Interviewer: The starting design is an antibody Fv against a bacterial DUF3630 family protein.

Target: MIKISLNKDKIRFINLHKSFFAELSNTSCDIDDNKVSIYENSNQNLDPASIELKIIDGSYQIYFWDGYSLADKYSTDNYDEALSQFKKFAKRLSKNLRRFSD

Starting design: VH: EVQLVESGAEVKKPGSSVKVSCKASGYEFSFHAVHWVRQAPGQGLEWMGGILPAKGAIYYAQKFQGRVTITADESTSTAYMELSSLRSEDTAVYYCARLYVDEPYALGVWGQGTTVTVSS VL: QSALTQPASVSGSLGQSVTISCTGTSSDVGRLKVVSWYQQHPGKAPNLMIYEDKRLSGVSNRFSGSKSGNTASLTISGLQAEDEADYYCSSYATRNPAVFGGGTKLTVL

Computed backbone of the complex, before any changes:
Amino acid sequence: MIKISLNKDKIRFINLHKSFFAELSNTSCDIDDNKVSIYENSNQNLDPASIELKIIDGSYQIYFWDGYSLADKYSTDNYDEALSQFKKFAKRLSKNLRRFSD
Amino acid sequence: EVQLVESGAEVKKPGSSVKVSCKASGYEFSFHAVHWVRQAPGQGLEWMGGILPAKGAIYYAQKFQGRVTITADESTSTAYMELSSLRSEDTAVYYCARLYVDEPYALGVWGQGTTVTVSS
Amino acid sequence: QSALTQPASVSGSLGQSVTISCTGTSSDVGRLKVVSWYQQHPGKAPNLMIYEDKRLSGVSNRFSGSKSGNTASLTISGLQAEDEADYYCSSYATRNPAVFGGGTKLTVL
């Protein structure tokens, strides 16, 4: 079984971040082997919004943190499904950040 | 049904501490913050802080930093707020609350309130 | 001072309408983004009534919320005696999750 590394697919995540967040100057995208996160950079918001794609125990966990809560989550063992869901959360996060941006 | 049930009323002397509990039920306690809001007699609502257990995050309003300690016990689904060095102006009703599940960004679920009276 | 400014009191006669204002600022804390309204009767916890322009289930359609620029408004039509309460606005801004206005006491004459 070939082990999936998210960092080996990093160009996909870099492009996704640019695509949804280019007009928002206050986000970052961190990529390593087992986790990708896109998050709001803010010193003034006590709970900056974020999304994560994590590999936990051989499955993909996709989390959306917003509003002092885990606002949504998705779990799958299929990488293409995980990418699709992460993209949906990225679109939702960018929409939410525009709602609260100055 | 989401519920927050607080501990009973307390009468305290100046300089002492009070610890209020908030037992949650009907939801995944660790994934939703418990917020603390107080209201002095005849006054408005004042956010004190909160805790989001699954993130390991504790939030304090600047006014209360240094005097308030907020904790949670995930095994009992209970949040705690402890306010130290009590003064007479700390006399208030202390509420725990959480965001409304279907309409985020608004405090839709409230405990019944804990009256804390600080007098000599 | 609160970052959200409400009148200290408003009054109206039975059957009439009143509007309670909630004014923010252009600053980080006081910008109105997601505004909610709470009703509080004496001795009771605050009760969330309105989130943006939506009423929560069970809230009378006599209550409506609106926002224009940095001012949000709660309008109560057909005033009834039980509407006599304290009303708080709140804005979920990028700073704290529960920035409250100072509250408005509604008296029904």

How does it sit?

Designer: It surrounds the target loop carrying Y68. Numbering runs sequentially along each chain, and residues without a VH or VL label are the target's. VH A33, H35, L52, Y59 and L99 enclose Y68, together with VL Y92 and P97. The backbones of VH F31 and VH A33 hydrogen-bond to those of L70 and Y68. VH Y105 and several VL residues cover F100, and salt bridges reach D47, K73, R99 and D102. All structures and binding effects here are computed, not measured.

Interviewer: What does VL Y92P do?

Designer: It ranks far lower than the start. The tyrosine lies against both Y68 and F100, and the variant has no reliable pose. Proline probably gives up that bridge and may also distort CDR-L3.

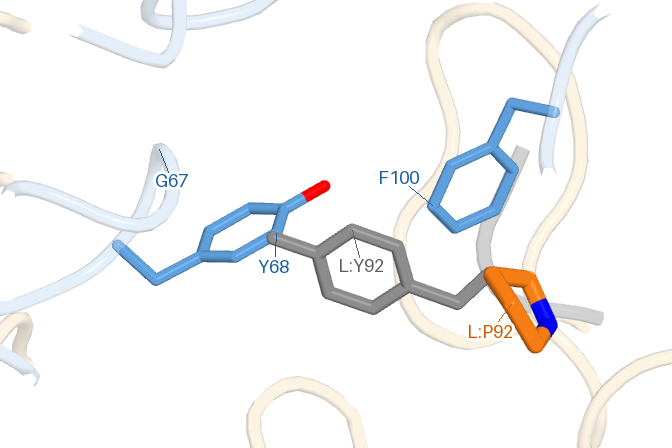
VL Y92P near target G67, Y68 and F100, with the old side chain gray, the new one orange and target residues blue. Dashes in these pictures mark polar contacts in a single prediction; the text goes by what most predictions agree on, which may be fewer bonds.

Interviewer: And VH F31L/A54S?

Designer: The pair is predicted to be strongly deleterious. Originally VH F31 rests on L70, while VH A54 only grazes W65. The variant cannot be placed with confidence, so neither mutation can be singled out.

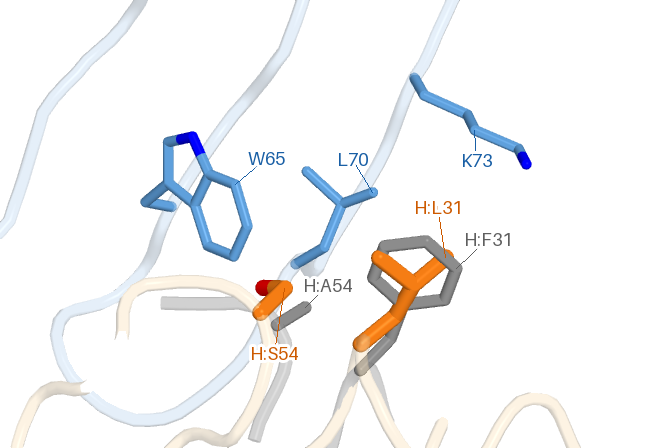
VH F31L/A54S with target W65, L70 and K73.

Interviewer: What about VH A54M with VL R95L?

Designer: Predicted binding is much weaker. VL R95 normally leans on Q44, and leucine may suit that polar spot poorly, or methionine may crowd W65. Without a dependable pose, both ideas are tentative.

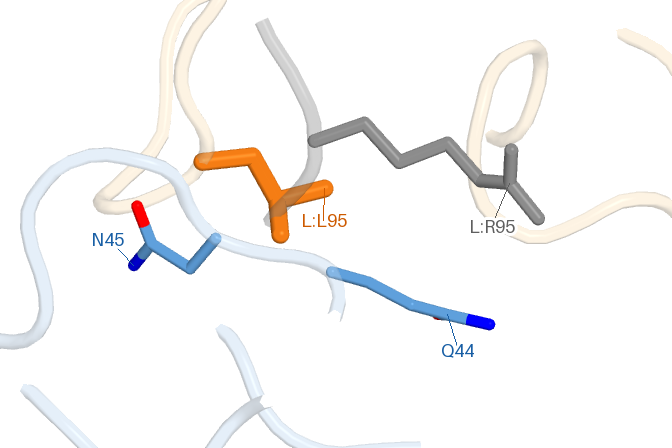
VL R95L laid onto the earlier design's pose, near target Q44 and N45.

Interviewer: How does VH K55R/L99R fare?

Designer: It ranks higher and becomes the parent sequence, on which further mutations are made. VH R55 keeps the lysine's D47 salt bridge and W65 contact, adding a salt bridge to target E52 and a hydrogen bond to S50. Arginine's broad guanidinium group can serve several partners at once. VH R99 trades packing on G67 and Y68 for a D66 salt bridge and contact with S69. Either mutation could supply the gain.

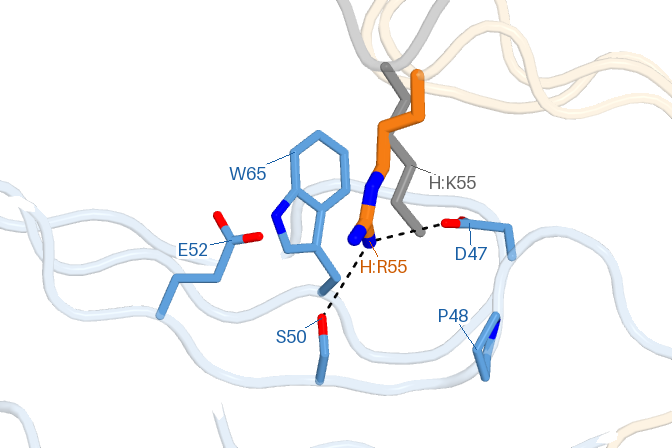
VH K55R among target D47, P48, S50, E52 and W65.

Interviewer: What happens with VH E103L/P104R?

Designer: It is predicted to be neutral, so the parent sequence stays. CDR-H3 loses the salt bridge from VH E103 to target R99 and gains one from VH R104 to D66 as the pose shifts. The two may cancel.

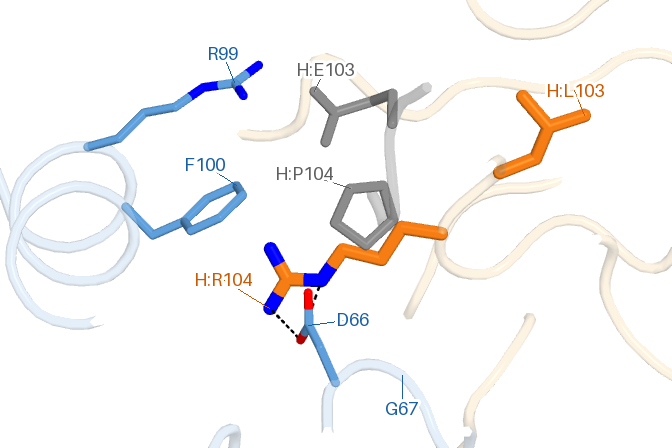
VH E103L/P104R with target D66, G67, R99 and F100.

Interviewer: And VH L52Q/R99I with VL V34I?

Designer: This variant ranks about the same and is not carried forward. VH Q52 keeps Y68 but lets go of D47 and W65. VH I99 exchanges the D66 salt bridge for packing on Y68, while VL I34 touches the same residues as valine. A charge at VH 99 thus appears dispensable.

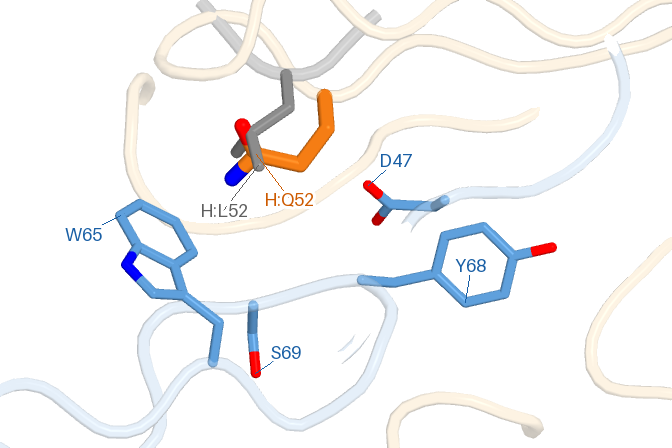
VH L52Q with target D47, W65, Y68 and S69.

Interviewer: What of VH Y105E with VL K33H?

Designer: Together they are predicted to be severely damaging. Both original residues touch F100, and the lysine also pairs with target D102. No trustworthy pose emerges, but glutamate is a poor cover for a phenyl ring, and mostly uncharged histidine is unlikely to keep the salt bridge.

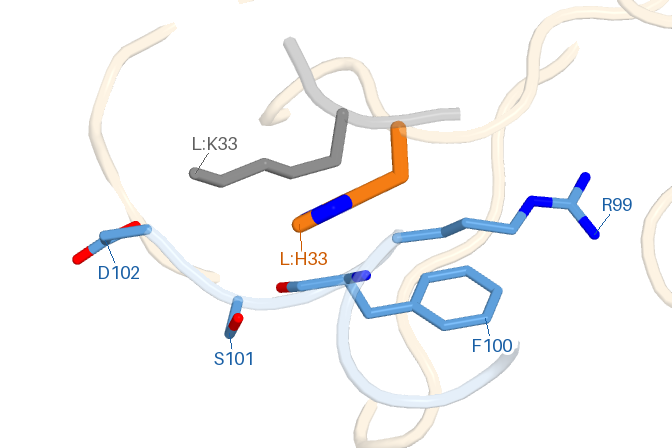
VL K33H beside target R99, F100, S101 and D102.

Interviewer: What does VL T94N do?

Designer: It is predicted to bind more tightly, and the mutation joins the parent sequence. Threonine just brushes F100, and asparagine just brushes Q44, so the contacts do not explain the gain.

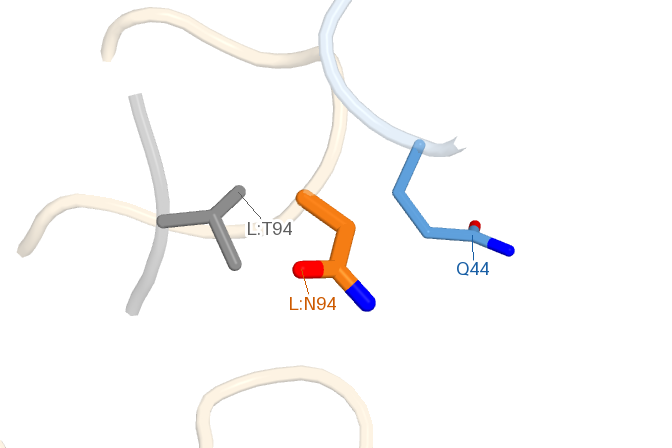
VL T94N near target Q44, with the old binder laid onto the new pose.

Interviewer: And VH A54E/Y105I?

Designer: That ranks lower. VH E54 settles against W65, but VH I105 makes no lasting contact where tyrosine covers Y68 and F100. Losing the ring is a plausible cause, though the pair leaves that open.

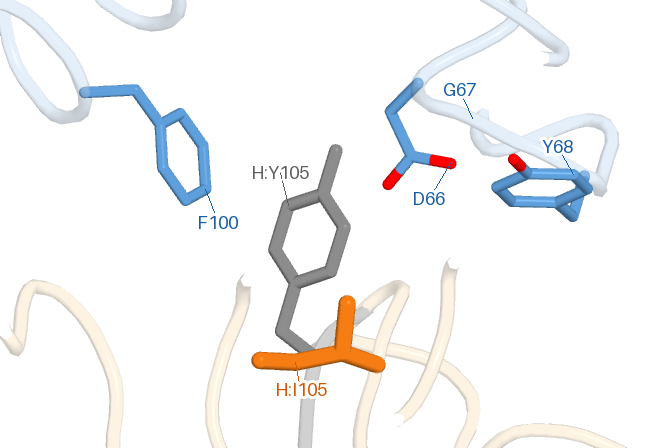
VH Y105I with target D66, G67, Y68 and F100.

Interviewer: How about VL L56Q?

Designer: Binding is predicted to be weaker. Neither residue at this CDR-L2 position steadily touches the target. Elsewhere, VH E103 and VL V34 lose hold of target R99, and VL K33 loses a hydrogen bond to S101, suggesting an indirect effect.

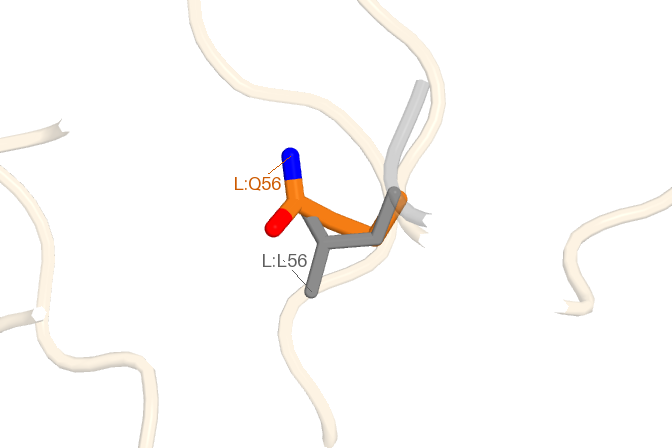
VL L56Q, with the old binder laid onto the new pose and no target residue close enough to draw.

Interviewer: What comes of VH R99F/Y100L/P104I?

Designer: The trio is predicted to be beneficial and gives the new parent sequence. VH F99 packs against Y68 in place of arginine's D66 salt bridge. VH 100 has no stable contact before or after, and VH I104 gives up proline's contact with D66. Meanwhile VH E103 drops its salt bridge to target R99 and nestles against F64 and D66. Aromatic packing, a rearranged CDR-H3 or both may be responsible.

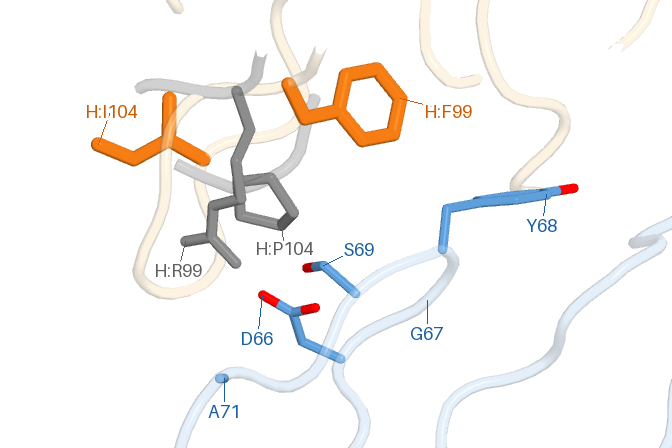
VH R99F/P104I with target D66, G67, Y68, S69 and A71.

Interviewer: And VH Y59V?

Designer: It ranks lower. Tyrosine spans L46, D47 and Y68 and hydrogen-bonds to D47, whereas valine reaches only L46. The site seems to reward both the ring's reach and its polar tip.

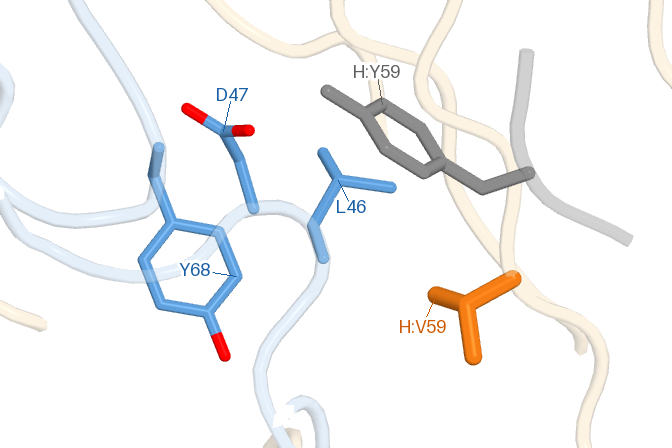
VH Y59V with target L46, D47 and Y68.

Interviewer: What about VH D102G?

Designer: It is predicted to be tolerated, with no real change in rank, and the parent sequence stands. The aspartate only skims D66, A71 and R92, and glycine still skims the first two, so the side chain probably contributes little.

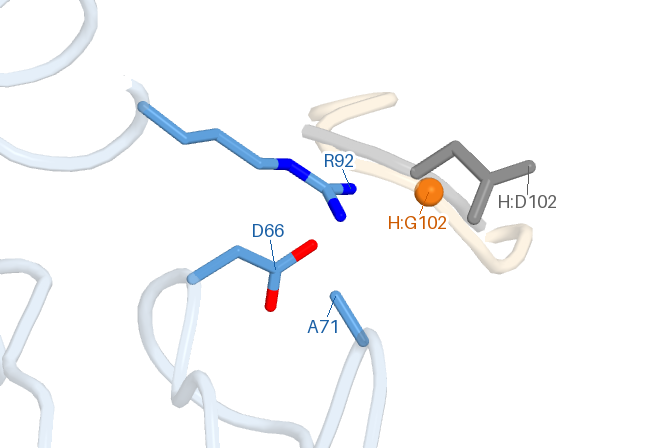
VH D102G near target D66, A71 and R92.

Interviewer: How does VH F31H/Y59W/Y105L compare?

Designer: It ranks far lower. VH H31 keeps L70 but loses W65, and VH W59 retains only Y68. VH L105 holds only F100, whereas tyrosine also packs on target D66 and R99 and hydrogen-bonds to N96 and the D66 backbone. The losses probably add up.

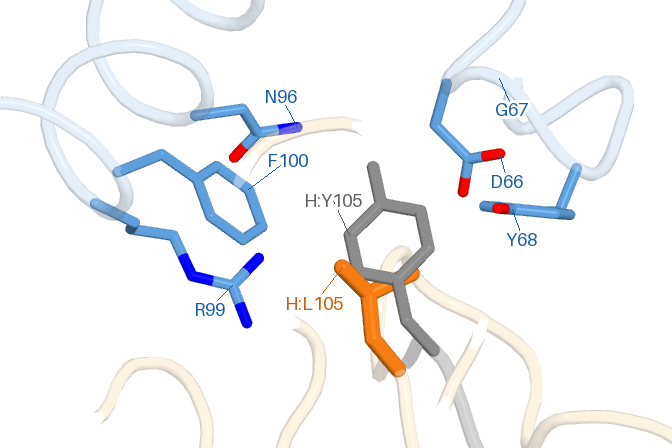
VH Y105L with target D66, G67, Y68, N96, R99 and F100.

Interviewer: What about VH L100G/E103L with VL N96E?

Designer: This variant is predicted to bind more weakly. In the parent sequence, VH E103 lies against F64 and D66, makes backbone hydrogen bonds with target D66 and R99, and forms a salt bridge to R92. Leucine keeps none of these, and the pose shifts. VH 100 stays off the target, and VL E96 loses asparagine's faint contacts. VH E103L is also part of the earlier neutral pair, so the glutamate may matter more in this parent sequence, or the other mutations may carry the cost.

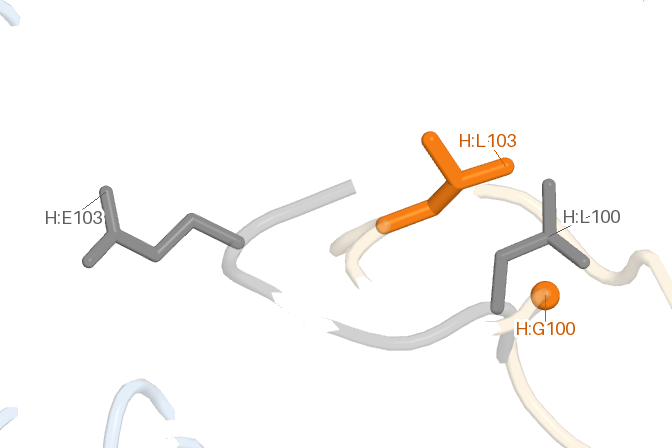
VH L100G/E103L, with the old binder laid onto the new pose and no target residue near enough to draw.

Interviewer: And VH F31M with VL R31W/Y92I?

Designer: Much weaker binding is predicted. VH M31 preserves phenylalanine's contacts with W65 and L70. However, VL W31 forfeits the salt bridge to target D102, and VL I92 leaves Y68 and scarcely reaches F100. That points toward the VL mutations without isolating them.

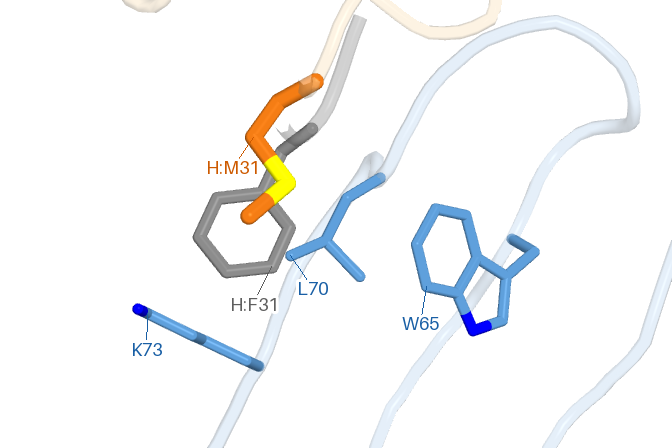
VH F31M with target W65, L70 and K73.

Interviewer: What does VH F31L/E103H do?

Designer: It is predicted to be highly deleterious. VH L31 keeps L70 but loses W65. VH H103 retains a backbone hydrogen bond with D66 and touches N96, but loses the F64 packing and R92 salt bridge. VH D102 picks up R92, apparently without making up the difference.

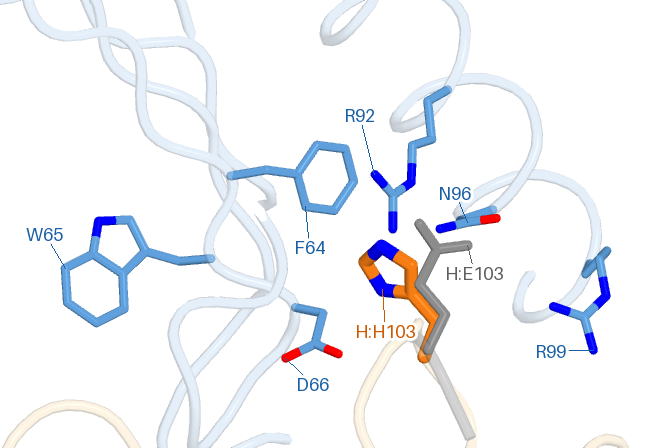
VH E103H with target F64, W65, D66, R92, N96 and R99.

Interviewer: And VH R55W?

Designer: The variant ranks far lower. Tryptophan lies against P48 and W65 but cannot replace the salt bridges to target D47 and E52. This acidic patch appears to need positive charge more than bulk.

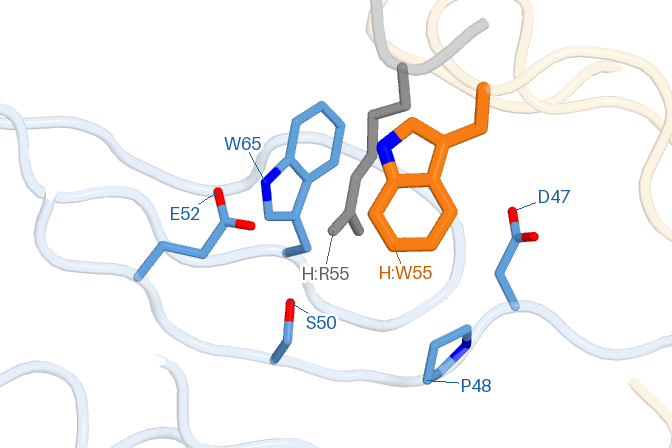
VH R55W among target D47, P48, S50, E52 and W65.

Interviewer: Which design is best overall?

Designer: The one carrying VH K55R/L99F/Y100L/P104I and VL T94N. It ranks far higher than the start, with a confidently predicted interface in which VL N94 now hydrogen-bonds to Q44.

Final design: VH: EVQLVESGAEVKKPGSSVKVSCKASGYEFSFHAVHWVRQAPGQGLEWMGGILPARGAIYYAQKFQGRVTITADESTSTAYMELSSLRSEDTAVYYCARFLVDEIYALGVWGQGTTVTVSS VL: QSALTQPASVSGSLGQSVTISCTGTSSDVGRLKVVSWYQQHPGKAPNLMIYEDKRLSGVSNRFSGSKSGNTASLTISGLQAEDEADYYCSSYANRNPAVFGGGTKLTVL

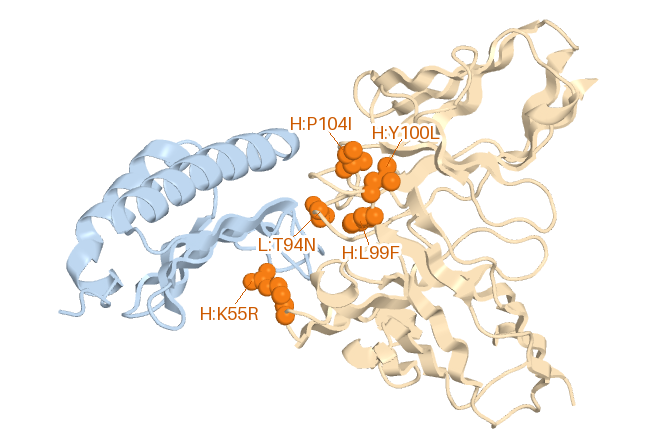
The final complex, with the target pale blue, the binder pale orange and side chains that differ from the start as orange spheres.

Interviewer: What does this target want from a binder?

Designer: The predictions favor aromatic side chains around Y68, F100 and W65: tyrosines at VH 59, VH 105 and VL 92, and phenylalanines at VH 31 and, less strictly, VH 99. Around them they favor complementary charges, with VH R55 facing target D47 and E52, VH E103 facing R92, and VL R31 and VL K33 facing target D102. Single mutations support VH 55, VH 59 and VL 92, as well as asparagine at VL 94, while the rest is inferred from combinations. The predictions disfavor shrinking the tyrosines or removing those charges, and even a residue off the interface, such as VL L56, can be costly to change.